# A nanobody against an Actinomycetota sigma-70 factor

The target was a sigma-70 factor from Actinomycetota, possibly a single domain of it. Sigma factors direct bacterial RNA polymerase to promoters.

Target sequence: MSDDDLTSALRAAVGGDEAAFAVIWRALQPAVLRYLRVVCGDAAEDVASETWLQAARDLSTFTGDATAFRVWLFRIARHRGIDEGRRAWRRREEVREQVEPIAGQPVRDVVHEVVERSGTEWALDVISSLPRDQAEAVMLRAVAGLDVAATAAVLGKRPGAVRIAAMRGLRRLADHPQVRQRREPAGGLSGTRLEGA

Starting nanobody (VHH): QVQLQESGGGLVQAGGSLRLSCAASGNISSNSDMGWYRQAPGKEREFVAGILGAAVPNYADSVKGRFTISRDNAKNTVYLQMNSLKPEDTAVYYCAVGNNIFGFREDAFDYWGQGTQVTVSS

The two are predicted to dock like this:
């Protein structure tokens, strides 16, 4: 979906067109959800739903083009995701304190339980291993498709800091052992390239 | 405490140009959102243009292609270059600064200037 198409749908949605809002949701929700998996893990679906509820509630006051809307949407997602991630961390600490571990299921059992993980899920696991600043920059730049300035606006950082974090994150991903073993997969991390400015 | 000082308003003929400036005094982050609103007599205040964070411009449809917003972060100053002015652009123009996390609502901006008059004669 082009930025012009998204801007047109946004104008209709601001005017109350529910079908246009659904078009926007279908276009952006996959990136919102993937970003939130990096920020808040298992809570990503709940936080994504809350993000969209807030966006829908406040949509009538929104003014701007597709780029401005994406910054706004990802700012909501980020703030809610960070808050939920802190809650989820506290819940895990409480559970660990109360229960002797039943021999914990390995992470591999969780992966197998998801019948067939997509290449996207594998890629998200690798990106999640990066330092937080690099992971967020890579996700917003490469997966959400935000330019450097828009990413900087979401993260509350200077554009230069975003360029460096994304560059370092992509370099680490390219050097990751599993990424090098899969150097030709369609849409793989090693094939992703960030556009400058 | 932040204070905003607009300048550059005035009288101009239709088709002409003006450049508004808004200097922020006080401690604002280079990551704050800055923007311009306007209010014509008898009308509600409306968004004109803004910069999200340091460098993401945003425009109302009515001015897109004619107005250009820019920001000098070292001076904490935002500029609005207004070209191809129309009588409909006649209004008081207000500068605003804030962190608009949840939309471009007028009430999401923390600081407002006193405004500068722009009058476009036919």

The site on the target comprised R11, the helices and connecting loop from Q54 to H79, and a second patch from A149 to P159. Residues are numbered sequentially along each chain, without an antibody numbering scheme. Nothing was measured at the bench: all structures and effects on binding were computed. Each design was built on, and compared with, the best so far, called the template.

## CDR3 and the surface around W72

With F102->Y in CDR3, predicted affinity increased. The phenylalanine had rested against target Q54 and I76, with a backbone hydrogen bond to W72. Tyrosine kept that bond and the I76 contact, and lay against W72 and R75 in place of Q54. Binder I101 gained a backbone hydrogen bond to R75, while binder N58 switched its hydrogen bond from T63 to D65. A ring with a polar tip plausibly suited this mix of aromatic, aliphatic and charged neighbors. This design became the template.

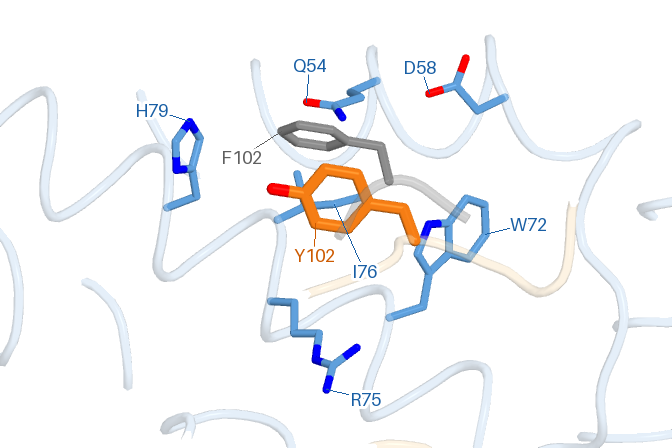
F102->Y, with the old side chain in gray, the new one in orange and target residues, including W72, R75 and I76, in blue. Each close-up shows one of several predicted models, with close polar atoms joined by dashes; the description keeps to bonds found in a majority of the models.

Pairing V56->Q in CDR2 with Y102->I came out far behind in the prediction. V56 had offered a small nonpolar surface to target A149, and Y102 had covered W72, R75 and I76. The variant could not be placed reliably, so the cost of a polar glutamine could not be separated from that of losing the ring.

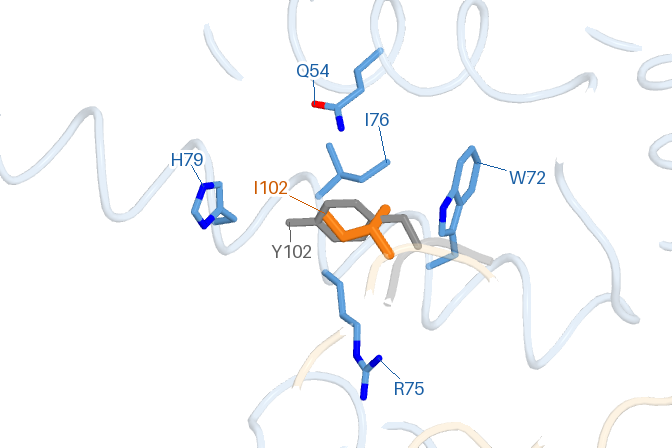
Y102->I near target W72, R75 and I76.

L52->A with F104->G was computed to be strongly unfavorable. Binder L52 had leaned on target A68 and V71, and F104 on T63. Both substitutions removed hydrophobic bulk, a possible reason why no dependable complex emerged.

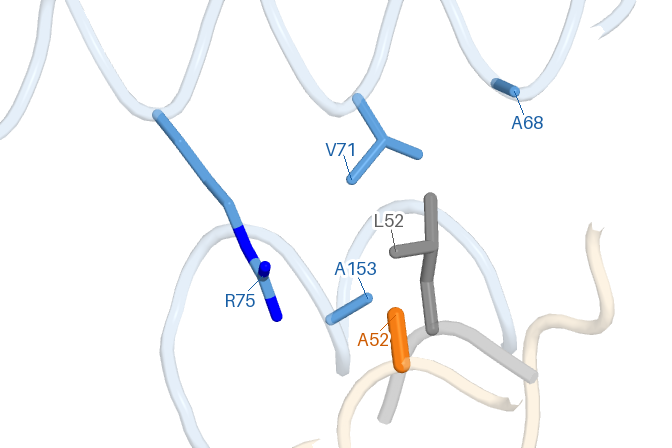
L52->A beside target A68 and V71.

Predicted affinity fell sharply for I101->G with Y102->E, and the binding mode was uncertain. I101 had bonded to target R75 through its backbone, which glycine could do in principle. However, the pair replaced two large side chains with a flexible residue and a charge, probably a poor cover for W72 and I76.

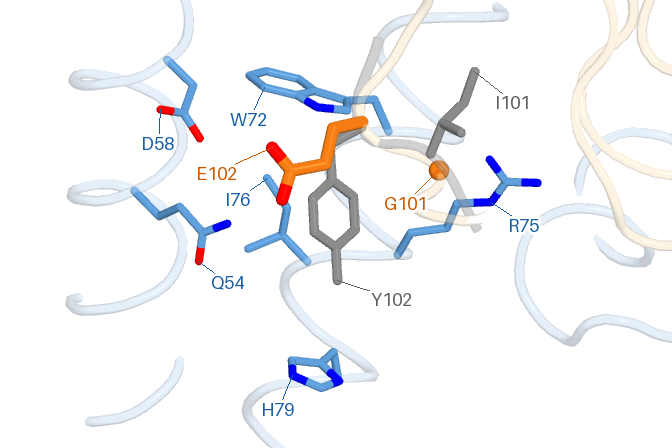
I101->G and Y102->E near target W72, R75 and I76.

## CDR1 and the flanks of CDR3

The combination of S30->D, I101->E and R105->N finished far behind in the prediction. Where S30 had grazed target R158, aspartate formed a salt bridge, and N105 still lay against T61 as the arginine had. But E101 only brushed R75 and lost the backbone bond, Y102 came away from W72 and R75, and N58 lost its bond to D65. These losses apparently outweighed the new ion pair.

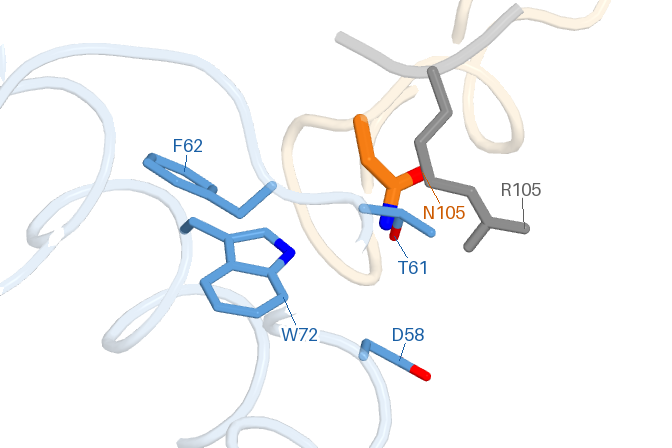
R105->N near target D58 and T61.

When S30->D was combined with N100->A, predicted affinity decreased. D30 again paired with target R158. N100 had lain against R75 and hydrogen bonded to it, whereas alanine only skimmed W72 and R75. The backbone bond of I101 moved from R75 to W72, and R105 gained a salt bridge with D58, but binder N31 lost contact with K157 and N58 with D65. Either substitution could have been responsible.

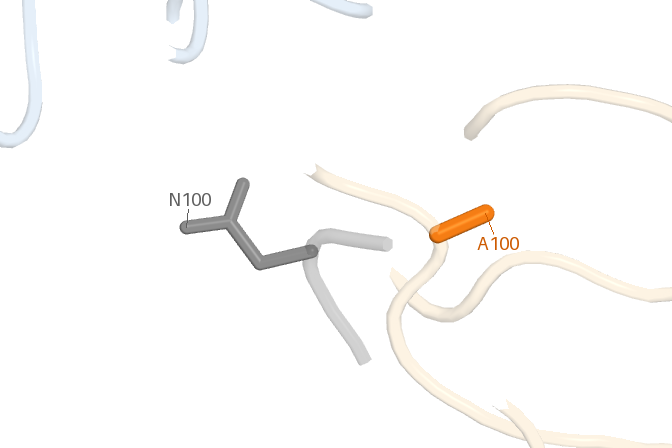
N100->A, with the old binder laid onto the new pose and no target residue close enough to draw.

On its own, A108->Y was computed to be unfavorable. The alanine had no lasting contact with the target, and tyrosine only just reached D58. Y102 shifted from W72 toward Q54, and the I101–R75 and N58–D65 hydrogen bonds disappeared. The added bulk seemed to disturb the loop while contributing little surface.

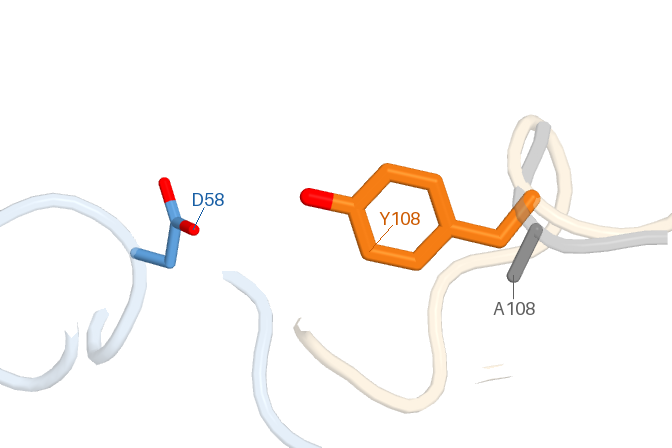
A108->Y near target D58.

## CDR2 and the loops at T63 and R158

N58->K together with Y102->H sharply decreased predicted affinity. Binder N58 had sat against target G64 and bonded to D65, while Y102 had covered the W72 surface. Lysine might have paired with D65, and histidine kept a ring, though a smaller and more polar one. The modelled complex was too uncertain to show either interaction.

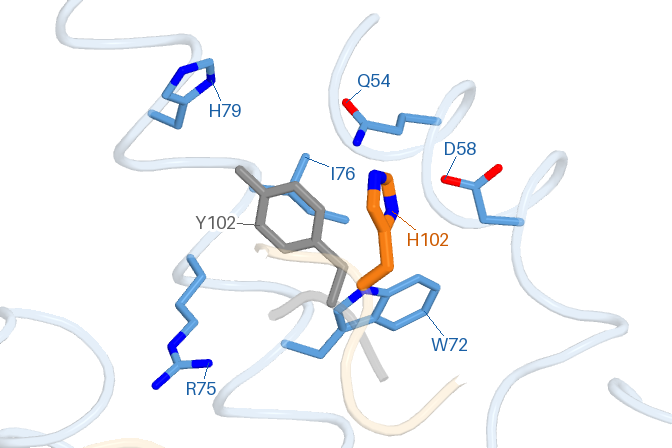
Y102->H near target W72, R75 and I76.

N31->T with A54->E came out ahead in the prediction. N31 had contacted target G156 and K157 and bonded to the G156 backbone; threonine kept both contacts and reached R158, without the bond in this model. A54 had touched P159, and glutamate added contact and a salt bridge with R158. N58 returned from D65 to the T63 backbone, R105 paired with D58, and I101 lost its bond to R75. Fuller coverage of the basic loop may have explained the gain, and both substitutions entered the template.

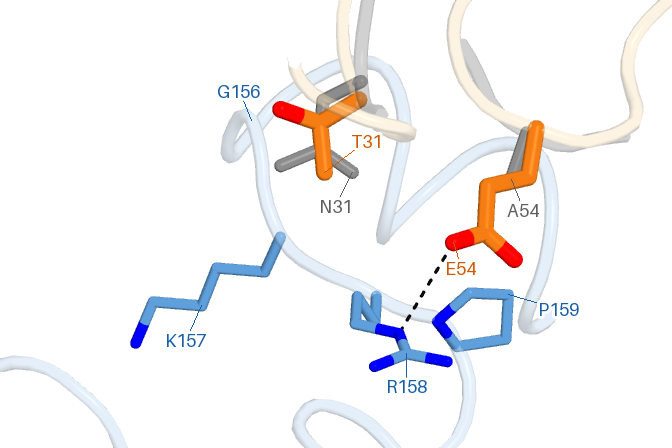
N31->T and A54->E beside target G156, K157, R158 and P159.

Y59->T with R105->S left predicted affinity about the same. Binder Y59 had been marginal at target T63, and threonine made no persistent contact. Serine gave up the salt bridge with D58 and merely brushed T61, suggesting that this ion pair contributed little. The template was kept.

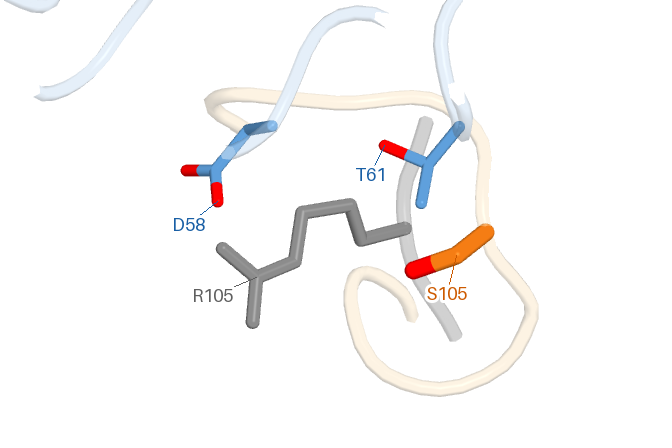
R105->S near target D58 and T61.

The substitutions G53->E and F104->Y were computed to be strongly unfavorable together. G53 had lightly touched target R75 and A153, and F104 had grazed T63. A glutamate may not have fitted where glycine sat, but without a trustworthy placement this remained a guess.

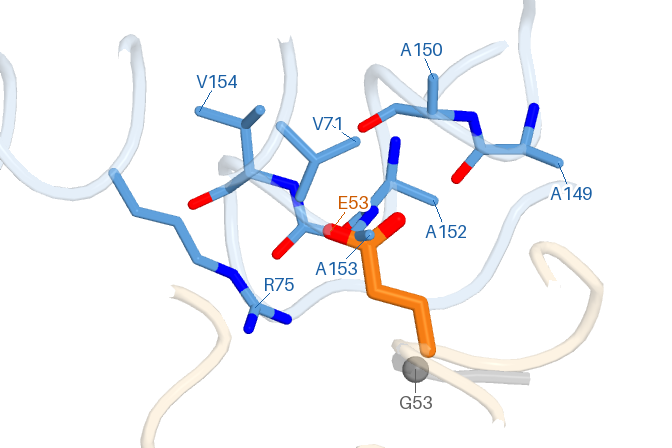
G53->E, with the variant laid onto the earlier pose, near target V71, R75 and A153.

A design carrying N99->R, F104->W and A108->Y fell far behind in the prediction. Position 99 stayed away from the target, and Y108 again just reached D58. Tryptophan turned a slight touch on T63 into firm contact and a hydrogen bond to its backbone, and I101 regained its bond to R75. These contacts did not explain the loss, although A108->Y had already been unfavorable alone.

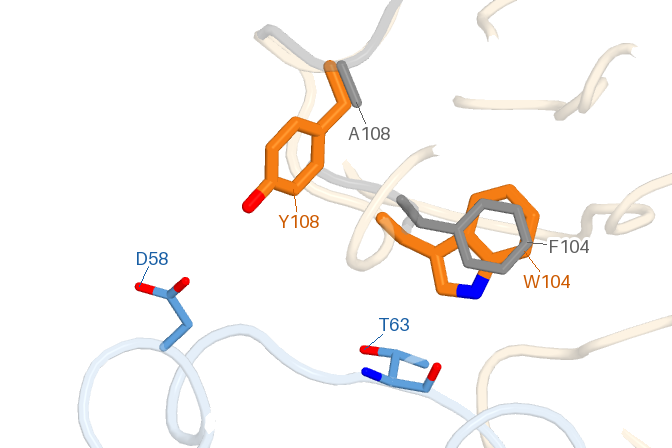
F104->W and A108->Y near target T63 and D58.

## CDR2 and CDR3 along A149, A68 and F62

Predicted affinity increased with E54->T, A55->E and N100->F. Threonine gave up the salt bridge with target R158 and only skimmed P159. Position 55, previously just touching A149, now lay against both A149 and P159. F100 brushed W72 and R75, where asparagine had been in firmer contact with R75. The longer side chain at 55 may have helped, but the contacts did not clearly account for the gain. All three substitutions passed into the template.

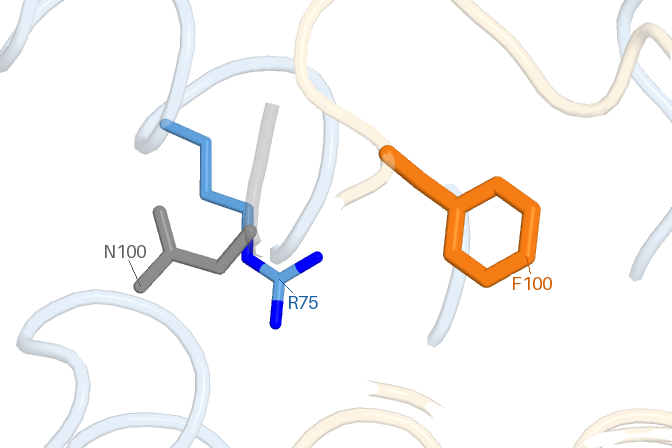
N100->F near target R75, with the old binder laid onto the new pose.

For N58->Y with Y59->H, the computed effect was strongly unfavorable. N58 had bonded to the target's T63 backbone and touched A68. Tyrosine spread over T63, G64 and A68 but lost the bond, while position 59 remained peripheral, moving from G64 to T63. The extra surface was perhaps no substitute for a short, well-placed amide.

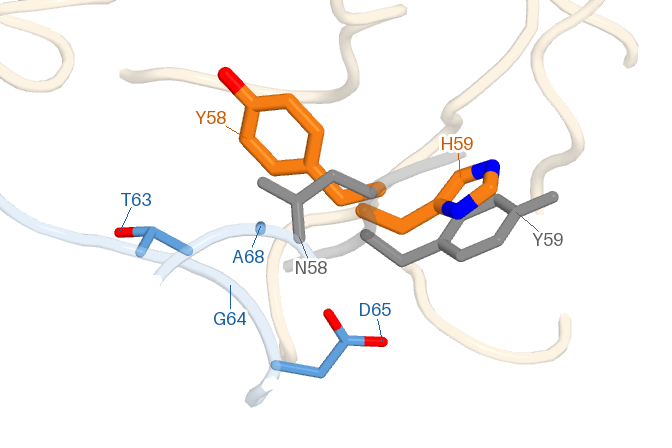
N58->Y and Y59->H beside target T63, G64, D65 and A68.

L52->F with Y102->W came out behind in the prediction. Phenylalanine kept the leucine's contacts with target A68 and V71 and added W72 and R75. Tryptophan only grazed Q54, D58 and H79, where tyrosine had rested on Q54. Binder V56 gained V71 and A153, and N99 bonded to R75, but CDR1 lost the S30–R158 and T31–G156 hydrogen bonds and the T31–K157 contact. The larger rings may have shifted the binder away from that loop.

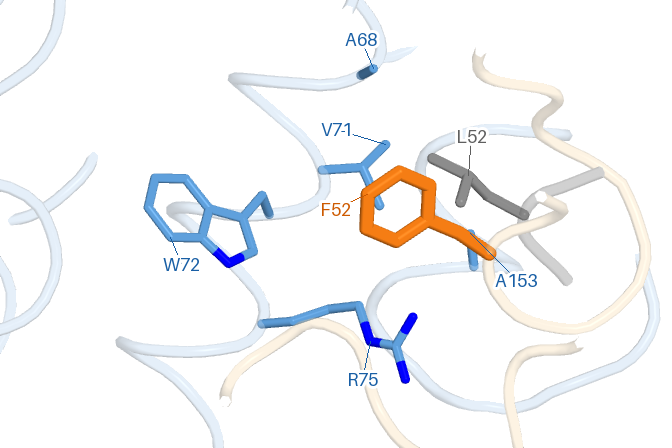
L52->F near target A68, V71, W72 and R75.

F104->H alone made little difference to predicted affinity. Phenylalanine had lain against target F62, whereas histidine only brushed T61, and Y102 lost its contact with Q54. The position seemed to tolerate a smaller polar ring, and the template stayed unchanged.

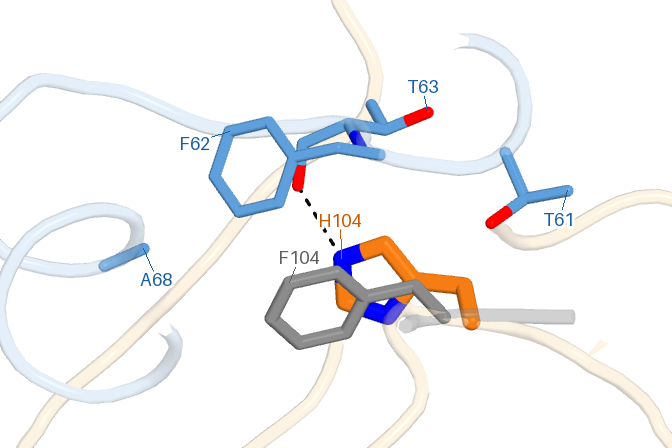
F104->H near target T61, F62 and T63.

## The interface as a whole

The best design carried N31->T, A54->T, A55->E, N100->F and F102->Y. It came out far ahead of the starting nanobody in the prediction, with a confidently modelled interface.

Final sequence: QVQLQESGGGLVQAGGSLRLSCAASGNISSTSDMGWYRQAPGKEREFVAGILGTEVPNYADSVKGRFTISRDNAKNTVYLQMNSLKPEDTAVYYCAVGNFIYGFREDAFDYWGQGTQVTVSS

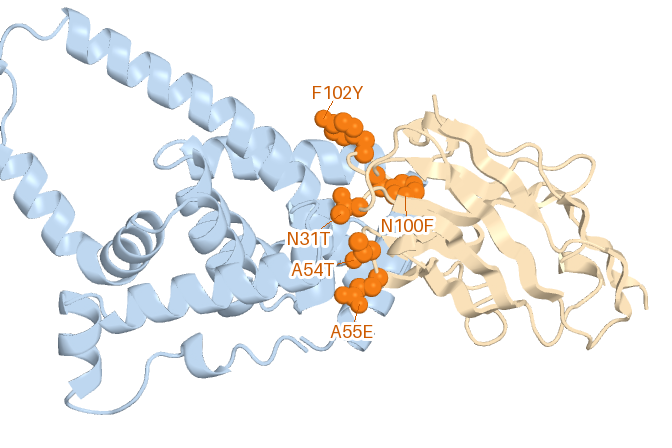
The final complex, with the target in pale blue, the binder in pale orange and side chains that differ from the start as orange spheres.

The predictions favored a binder spanning both target patches. On the first, they favored tyrosine at 102, the only substitution shown to help by itself, beside I101, whose backbone bonded to target W72. Binder L52 supplied a medium hydrophobic side chain for A68 and V71, N58 a short amide for the T63 backbone, and F47 a ring against T63. Acidic D33 and D61 paired with R75 and R11, though neither was varied. On the second patch, small polar S30 and T31 bonded to R158 and G156, E55 covered A149 and P159, and nonpolar V56 met A149.

Histidine at 104 was tolerated, and the salt bridges from binder positions 54 and 105 appeared dispensable. The predictions disfavored tyrosine at 108. Designs that replaced Y102, L52, N58, I101, V56 or G53, or placed aspartate at 30, also fell behind, though always with other substitutions present. An added salt bridge or larger ring did not reliably raise predicted affinity, particularly when existing contacts were lost along the way.